A surface rich in carboxylates and amides is a difficult one to bind: its polar groups give up water reluctantly, and there is little hydrocarbon to bury in return. This site, on a DUF7344 domain-containing protein from Natrialbaceae, is such a surface, and the binder is a nanobody (VHH). All structures here are modeled, and all effects on binding are computed estimates that no experiment has tested.

Target sequence: MVFRCIWDMLDEIMAALANGHRRQLLVALLEHNPQEAVQTPEGVRVDGEQLANLQVEMYHNHLPRLEEAGFITWDREQHVVERGPQFEQIKPVLEVFEENANELPVDWP

Starting nanobody: QLQLVESGGGLVQAGGSMRLSCAASRNLDDYSMGWHRQAPGKQRELVAKIEDDRTLYADSVKGRFTISRDNTKNTVYLQMNSLKVEDTAVYYCAAVDKKTFESYWGQGTQVTVSS

The predicted pose of the binder on its target:
Amino acid sequence: MVFRCIWDMLDEIMAALANGHRRQLLVALLEHNPQEAVQTPEGVRVDGEQLANLQVEMYHNHLPRLEEAGFITWDREQHVVERGPQFEQIKPVLEVFEENANELPVDWP
Amino acid sequence: QLQLVESGGGLVQAGGSMRLSCAASRNLDDYSMGWHRQAPGKQRELVAKIEDDRTLYADSVKGRFTISRDNTKNTVYLQMNSLKVEDTAVYYCAAVDKKTFESYWGQGTQVTVSS
Repeated sequence: MVFRCIWDMLDEIMAALANGHRRQLLVALLEHNPQEAVQTPEGVRVDGEQLANLQVEMYHNHLPRLEEAGFITWDREQHVVERGPQFEQIKPVLEVFEENANELPVDWP
Repeated sequence: QLQLVESGGGLVQAGGSMRLSCAASRNLDDYSMGWHRQAPGKQRELVAKIEDDRTLYADSVKGRFTISRDNTKNTVYLQMNSLKVEDTAVYYCAAVDKKTFESYWGQGTQVTVSS
């Protein structure tokens, strides 16, 4: 049994937000649940090598990290992610950033 | 290459029903099939998926929409009931190869729900 204090959750939230792919997915989950595990923007052509590299990054780095923190639940067979059991902990932070997006760097989320 | 053609969209009154079809150029066994939608000014969102008779639905459509497939016709369906104005969007059929994760998309069919 692992005991965790309140300060560990904030560190996990900030760590989750320290990457663009993770931010984009978490913000998407704020609006709609569930989400595709790997998303290709509509109207943007992504060649097969770029898509394969993104899939590797998502599957081997980002999704496992978010799932371990409890922010998502990842259905590997359906290739979707859902809001996880700890999503309510990161949700207020995401909302503050979204409400103030015009004050953030241009690459937010 | 897999080709997907949607049909069945159009204008419908709120509370009504509509069925979308997606005809595929190949057998569906190697693919995870799904429907997505995009409303004006919004990002495209997942609506429903079907793989090996397992289905998954977006929270916004659970209990109102049903995805199904007919492998003898290489066709996927989306039955939409209790339609709301918020369901107004272009609906896209999508397929994802189970092994390569390559995705294939149709050109979309417009669904407009009027109040």

Numbering is sequential along each chain and follows no antibody scheme. In the starting model, CDR2 residue Lys49 forms a salt bridge with target Glu36, hydrogen-bonds to the backbone of target Gln78 and rests against target Val80. Also in CDR2, Arg54 pairs with target Glu77, and Leu56 covers target Pro34, Gln78 and Val80. Phe101 in CDR3 lies against target Gln55 and His79, while the framework hydrogen-bonds to target His32, Asn33, Glu36 and Glu42. Every replacement is in the nanobody, and each round is compared with the parent, the best design up to that point.

Round 1 combines p.Lys49Asn and p.Phe101Tyr, and the computed result is weaker binding. The variant has no reliable bound orientation, so explanations rest on the parent's contacts. Asparagine is neutral and shorter than lysine, and cannot reproduce the salt bridge to target Glu36. That seems a greater disturbance than adding a hydroxyl to the ring at 101, although the two effects are not separated.

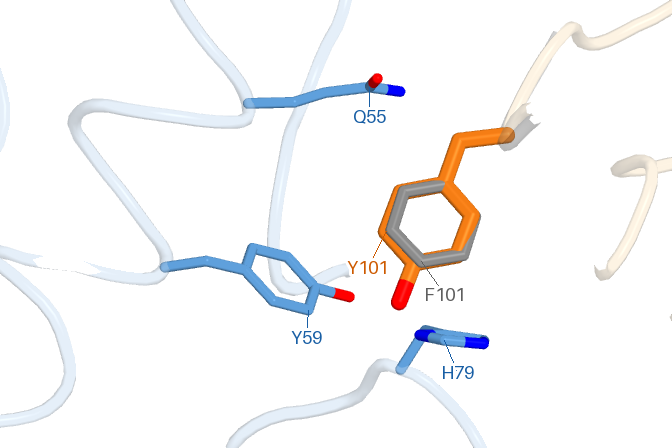
The p.Phe101Tyr replacement is overlaid on the parent's pose, with the old side chain gray, the new one orange, and target Gln55, Tyr59 and His79 blue. These views use one predicted model apiece and draw its polar contacts as dashes; the text follows the consensus of the predictions, so the two can differ.

Round 2 brings p.Lys49Phe, p.Tyr57His and p.Thr100Pro, and the predicted binding outlook is negative. In the parent, CDR2 Tyr57 only grazes target Pro34, and CDR3 Thr100 has no consistent partner. The new contacts are uncertain, but phenylalanine offers no charge to target Glu36, and proline may restrict the shape of CDR3.

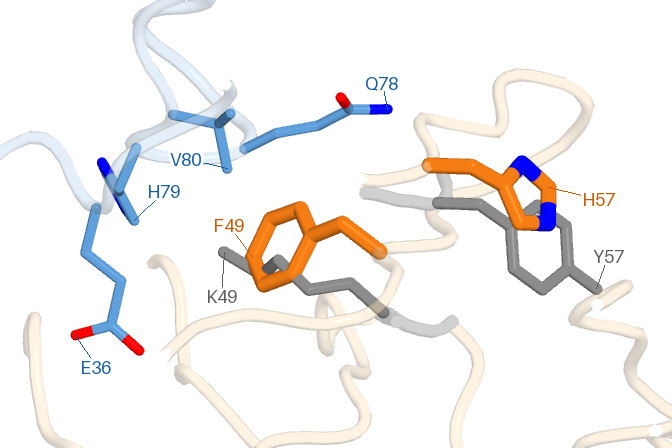
The p.Lys49Phe and p.Tyr57His replacements appear with target Glu36, Gln78, His79 and Val80.

Round 3 pairs p.Lys49Tyr with p.Phe101Ser. Binding-wise, the variant is predicted to be severely impaired, and it cannot be placed on the target with confidence. Tyrosine can donate a hydrogen bond but lacks lysine's charge and flexibility, while serine has little surface to lay against target Gln55 and His79. Both CDR2 and CDR3 plausibly lose their hold.

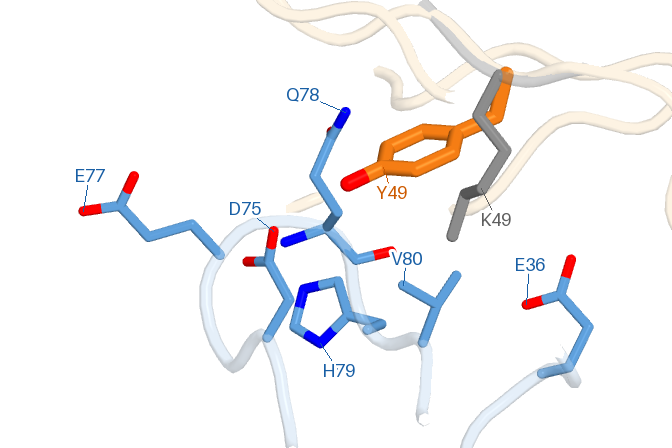
The p.Lys49Tyr replacement is overlaid on the parent's pose near target Glu36, Gln78 and Val80.

Round 4 makes p.Lys49Tyr, p.Glu51Arg and p.Phe101His, for which much weaker binding is computed. The parent's Glu51, in CDR2, just brushes target Glu77 and Gln78. Arginine there might seem suited to an acidic target, yet the combination yields no dependable complex. A positive charge nearby apparently does not make up for the one removed from position 49, at least alongside a smaller, more polar ring at 101.

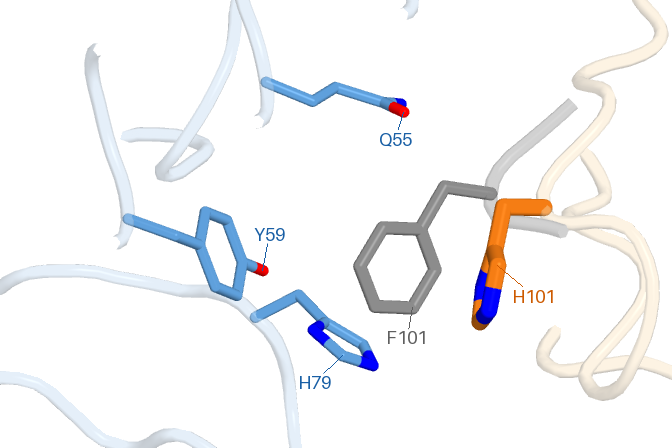
The p.Phe101His replacement is overlaid on the parent's pose beside target Gln55, Tyr59 and His79.

Round 5 introduces p.Thr100Tyr and p.Phe101Trp, and the predicted outlook for binding is about neutral. Tryptophan keeps the contacts with target Gln55 and His79 and extends to target Leu51, while the new tyrosine only skims target Gly48 and Leu51. There is room in the model for a larger ring, but the extra surface brings no clear benefit. The starting design remains the parent.

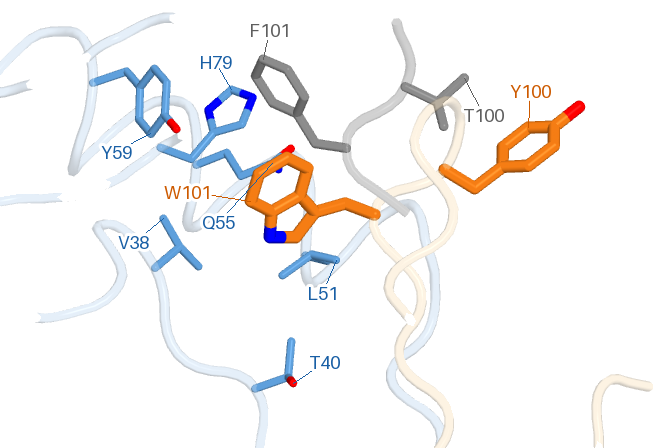
The p.Phe101Trp and p.Thr100Tyr replacements appear with target Leu51, Gln55, Tyr59 and His79.

Round 6 joins p.Lys49Tyr to p.Phe101Val, and in binding terms the variant is expected to be impaired. Its position on the target is unresolved. Valine keeps position 101 hydrophobic but has less reach toward target Gln55 and His79, and tyrosine again removes the charge that pairs with target Glu36. Either could contribute.

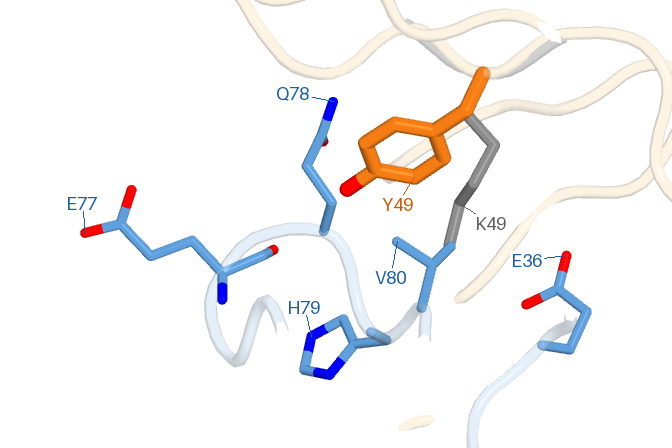
The p.Lys49Tyr replacement is laid onto the parent's pose with target Glu36, Glu77, Gln78, His79 and Val80.

Round 7 tries p.Lys49Asn with p.Arg54Asn, and the calculation gives weaker binding, with no settled arrangement of the complex. The cations that pair with target Glu36 and Glu77 both become short neutral amides. Because binder Phe101 is untouched, this loss traces to CDR2, and it suggests that hydrogen-bonding ability alone is a poor substitute for charge and reach.

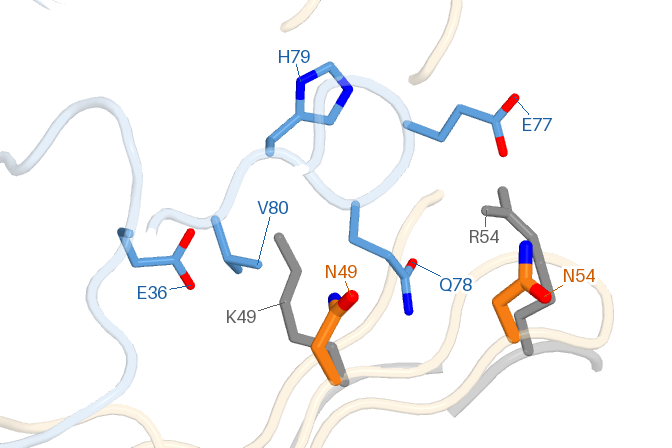
The p.Lys49Asn and p.Arg54Asn replacements are overlaid on the parent's pose near target Glu36, Glu77, Gln78 and Val80.

Round 8 combines p.Glu51Phe, p.Tyr57Trp and p.Phe101Ser, with an unfavorable binding forecast. Binder Lys49 is retained, yet no trustworthy complex emerges. Bulky rings now occupy CDR2 positions that had only glancing contact, and the ring against target Gln55 and His79 is gone. Crowding and lost packing are both possible causes.

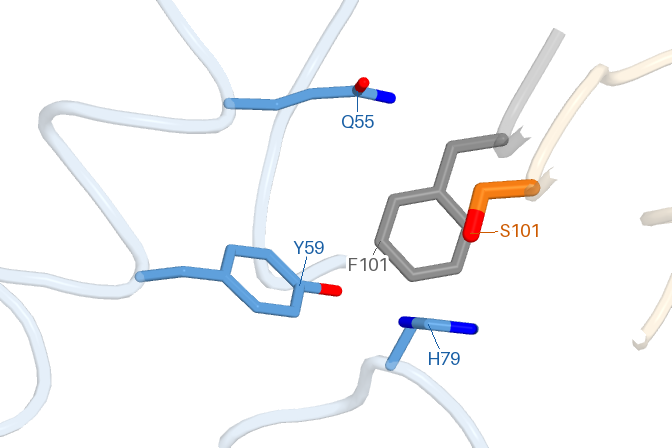
The p.Phe101Ser replacement appears with target Gln55, Tyr59 and His79.

Round 9 pairs p.Glu51Leu with p.Phe101Gln. Binding-wise, the variant is predicted to be improved. Leucine settles against target Glu77 and Gln78, which glutamate hardly reached, and plausibly relieves repulsion between like charges. Glutamine gives up the packing against target Gln55 but stays on target His79 and adds a hydrogen bond to it. Elsewhere, binder Arg54 stops packing against target Glu77, though their salt bridge survives, and binder Leu56 comes away from target Gln78. Neither replacement is isolated, and both pass into the new parent.

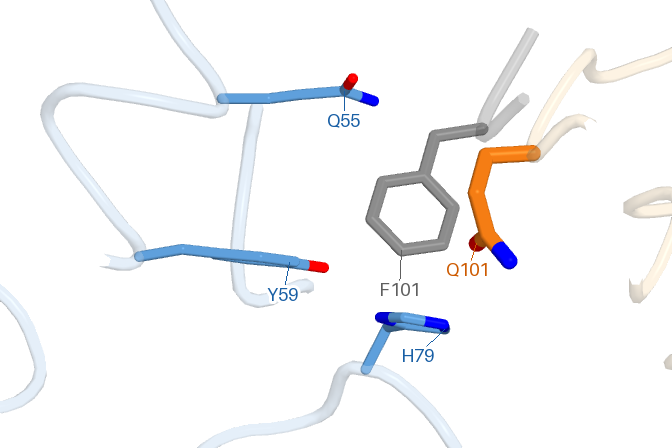
The p.Phe101Gln replacement appears with target Gln55, Tyr59 and His79.

Round 10 makes p.Lys49Ala and p.Arg54Thr, and computed binding is far weaker. In this parent, Arg54 bridges to target Asp75 as well as Glu77, while Lys49 still engages target Glu36, Gln78 and Val80. The variant has no well-defined binding mode, consistent with small neutral side chains leaving those carboxylates without a countercharge.

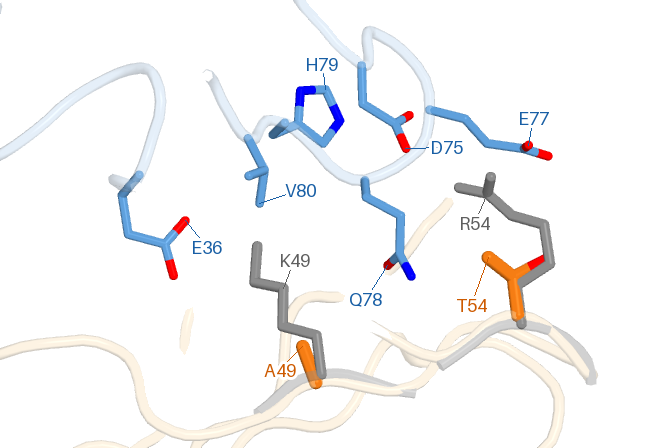
The p.Lys49Ala and p.Arg54Thr replacements are overlaid on the parent's pose near target Glu36, Asp75, Glu77 and Val80.

Round 11 introduces p.Leu56Tyr, p.Val96Thr and p.Gln101Leu, and the predicted binding outlook is strongly positive. Where the parent's Leu56 meets only target Val80, tyrosine spreads across target Asp75, Gln78, Val80 and Glu82 and hydrogen-bonds to Asp75. A flat ring tipped with a hydroxyl suits this mixture of hydrocarbon and carboxylate. In CDR3, Thr96 rests on target His79, whereas valine had no lasting contact. Leu101 gives up glutamine's hydrogen bond but fits against target Val38, Gln55 and His79.

Target Gln78 also gains packing from CDR1 Ser32 and backbone hydrogen bonds from binder Ile50 and Leu51, which suggests closer seating of the surrounding loops. The gain belongs to the three replacements together, and all are carried into the new parent.

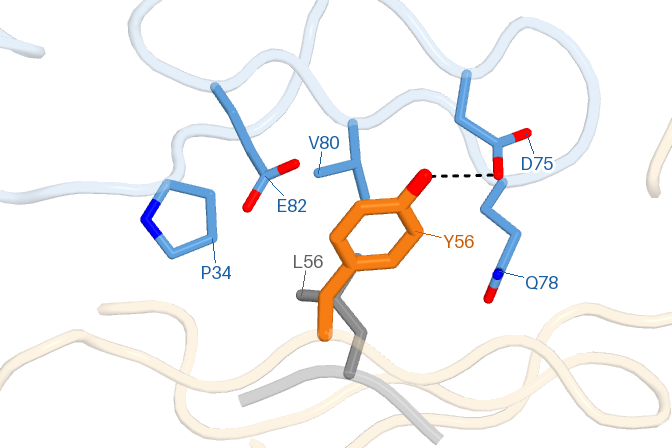
The p.Leu56Tyr replacement appears with target Pro34, Asp75, Gln78, Val80 and Glu82.

Round 12 applies p.Tyr56Leu, p.Thr96Ile and p.Thr100Asp, and modeled binding is impaired. Leucine touches target Pro34 and Val80 but loses tyrosine's hold on Asp75, Gln78 and Glu82. Isoleucine preserves the packing against target His79, whereas Asp100 loses the backbone hydrogen bond to that residue and adds negative charge near an acidic target. Binder Ile50 and Arg54 lose their backbone bonds to target Gln78, and new packing by binder Leu46 and Lys49 apparently does not compensate.

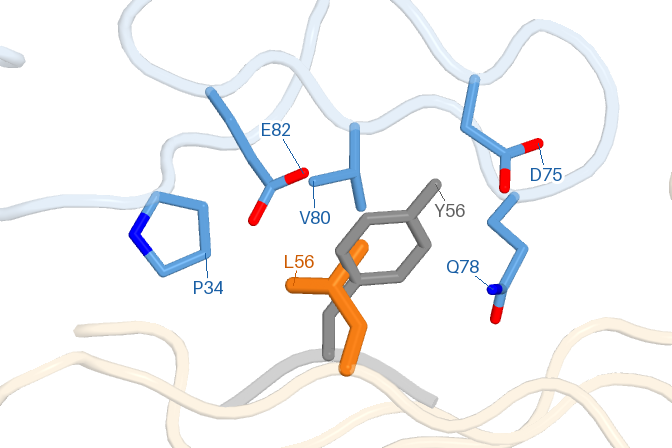
The p.Tyr56Leu replacement appears with target Pro34, Asp75, Gln78, Val80 and Glu82.

Round 13 combines p.Tyr56Leu, p.Lys99Arg and p.Ser103Gln, for which the calculation gives much weaker binding. The CDR3 replacements alter only marginal contacts: Arg99 loses lysine's faint touch on target Gln55 and His79, and Gln103 just reaches target Glu36. The likelier cause is Leu56, again confined to target Pro34 and Val80. Target Gln78 also loses its packing with binder Ser32 and its bonds to the backbone of binder Ile50 and Leu51.

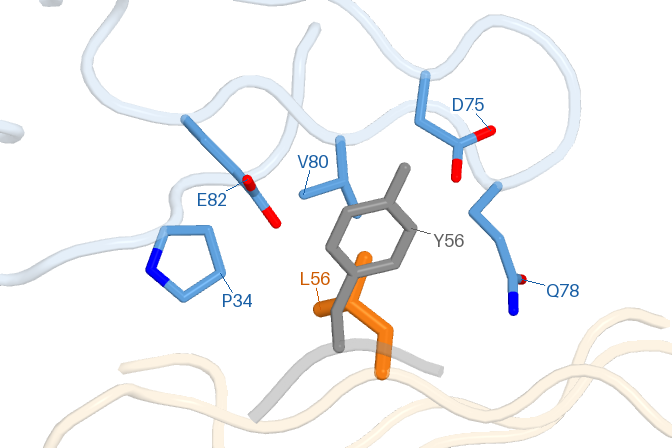
Target Pro34, Asp75, Gln78, Val80 and Glu82 are drawn around p.Tyr56Leu.

Round 14 brings p.Ser32Asp, p.Leu51Ile and p.Lys98Arg, and the binding forecast is strongly negative. In the parent, Ser32 and Leu51 both pack against and hydrogen-bond to target Gln78, and the Lys98 backbone bonds to target His79. Aspartate may be repelled by nearby target carboxylates, and isoleucine's branching next to the backbone may spoil the fit. The variant's geometry is too uncertain to distinguish these from an effect of arginine.

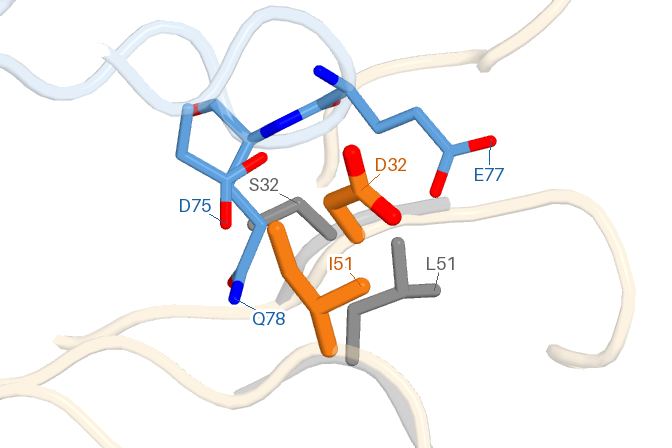
The p.Leu51Ile and p.Ser32Asp replacements are overlaid on the parent's pose beside target Asp75, Glu77 and Gln78.

Round 15 pairs p.Arg54Lys with p.Thr96Val. As to binding, the variant is predicted to be impaired. Lysine keeps the salt bridge to target Asp75 and the backbone bond to target Gln78 but loses target Glu77, suggesting that arginine's broad guanidinium group spans neighboring carboxylates better. Valine still lies against target His79, although the backbone bond from binder Thr100 to that histidine disappears. Either conservative change could account for the loss.

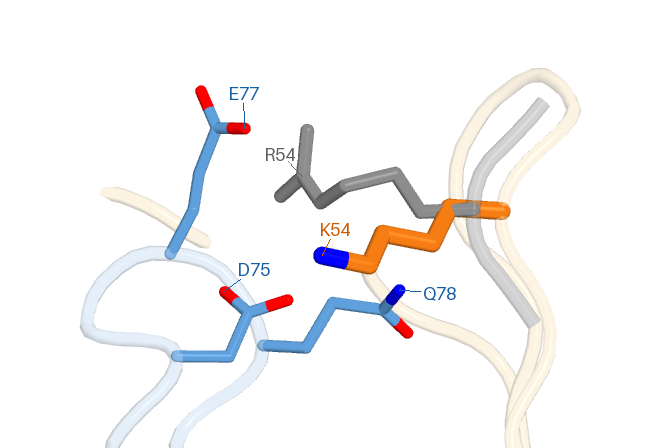
The p.Arg54Lys replacement appears with target Asp75, Glu77 and Gln78.

Round 16 makes p.Arg54Pro and p.Thr96Asp, and the computed result is far weaker binding, without a credible bound structure. Proline cannot form salt bridges with target Asp75 and Glu77, and it may distort a stretch of backbone that bonds to target Gln78. Aspartate puts a charge, probably costly to bury, where threonine lay against target His79.

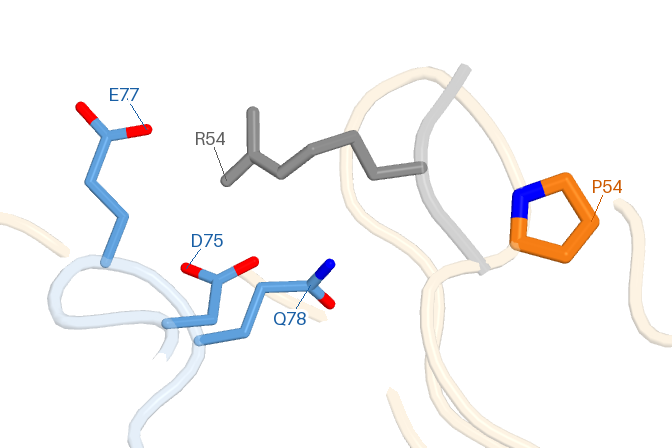
The p.Arg54Pro replacement is overlaid on the parent's pose beside target Asp75, Glu77 and Gln78.

Round 17 tries p.Lys49Ser, p.Arg54Ser and p.Thr96His, and the predicted outlook for binding is very poor. The model does not settle on an interface. The serines remove the countercharges for target Glu36, Asp75 and Glu77, and histidine may crowd target His79. Binder Tyr56 and Leu101 are still present, so their packing appears insufficient to offset these changes.

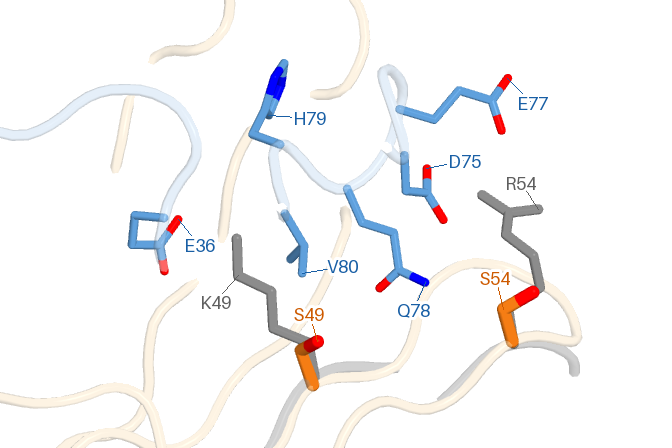
The p.Lys49Ser and p.Arg54Ser replacements are overlaid on the parent's pose near target Glu36, Asp75, Glu77 and Val80.

Round 18 joins p.Tyr56Leu to p.Ser103Thr, and binding is expected to be greatly impaired. Neither serine nor threonine at 103 makes a persistent contact, so this comes close to a test of position 56 alone. Leucine reaches only target Pro34 and Val80, and target Gln78 again loses packing from binder Ser32 and backbone bonds from binder Ile50 and Leu51. Tyrosine seems to support its neighbors' contacts as well as making its own.

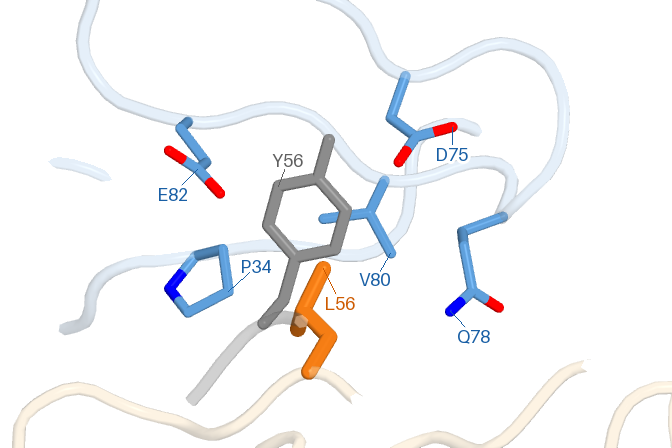
The p.Tyr56Leu replacement is shown beside target Pro34, Asp75, Gln78, Val80 and Glu82.

Round 19 combines p.Met33Pro and p.Tyr56Leu, for which much weaker binding is computed. CDR1 position 33 has no stable target contact before or after, while Leu56 shows the same reduced footprint on target Pro34 and Val80. Binder Ser32 lets go of target Gln78, and binder Lys49 loses its bond to that residue's backbone, perhaps partly because proline reshapes CDR1. New links from binder Asp52 to target Gln78 and from binder Arg54 to target Glu82 do not appear to repay the losses.

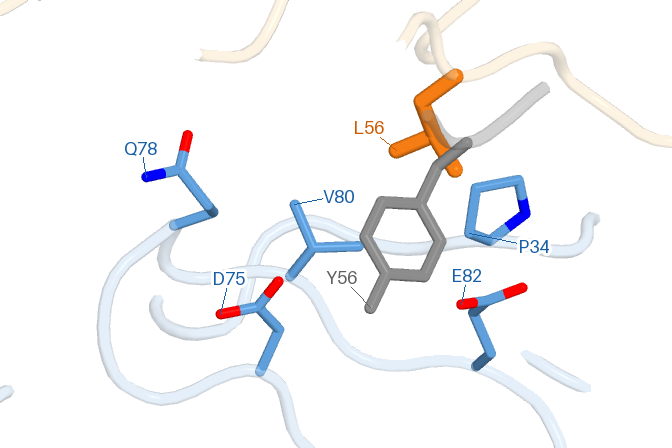
The p.Tyr56Leu replacement is drawn among target Pro34, Asp75, Gln78, Val80 and Glu82.

The best design overall is the one from round 11, which differs from the start by p.Glu51Leu, p.Leu56Tyr, p.Val96Thr and p.Phe101Leu. It is predicted to bind far better than the starting nanobody, and its interface is modeled with confidence.

Final nanobody: QLQLVESGGGLVQAGGSMRLSCAASRNLDDYSMGWHRQAPGKQRELVAKILDDRTYYADSVKGRFTISRDNTKNTVYLQMNSLKVEDTAVYYCAATDKKTLESYWGQGTQVTVSS

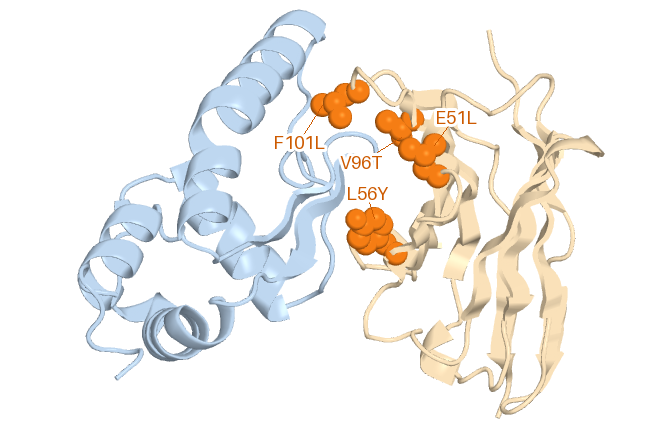
The whole final complex shows the target in pale blue, the binder in pale orange, and the side chains that differ from the start as orange spheres.

The predictions favor a binder that grips the target segment from Asp75 to Glu82 with well-placed positive charges, close packing and backbone hydrogen bonds. Since replacements always come in combination, the preference at each position is an inference. In CDR2, the favored residues are lysine at 49 for target Glu36, arginine at 54 to span target Asp75 and Glu77, and leucine at 51 against target Glu77 and Gln78. Tyrosine at 56 has particularly good support, as every variant that returns it to leucine is predicted to bind more weakly.

Around target His79, the models favor compact, neutral threonine at binder position 96 and leucine at 101, where an aromatic ring is not required. They also favor preserving the loop shapes that let binder Ile50, Leu51 and Arg54 make backbone bonds to target Gln78, and binder Asp97, Lys98 and Thr100 do the same for target His79. Binder Ser32, His36 and Asp59 complete the interface with hydrogen bonds to target Gln78, Glu36 and Asn33, respectively. The combinations to avoid, on these predictions, are those that neutralize binder position 49 or 54, shrink 56, add aspartate at 32, 96 or 100, or put proline into the contacting loops.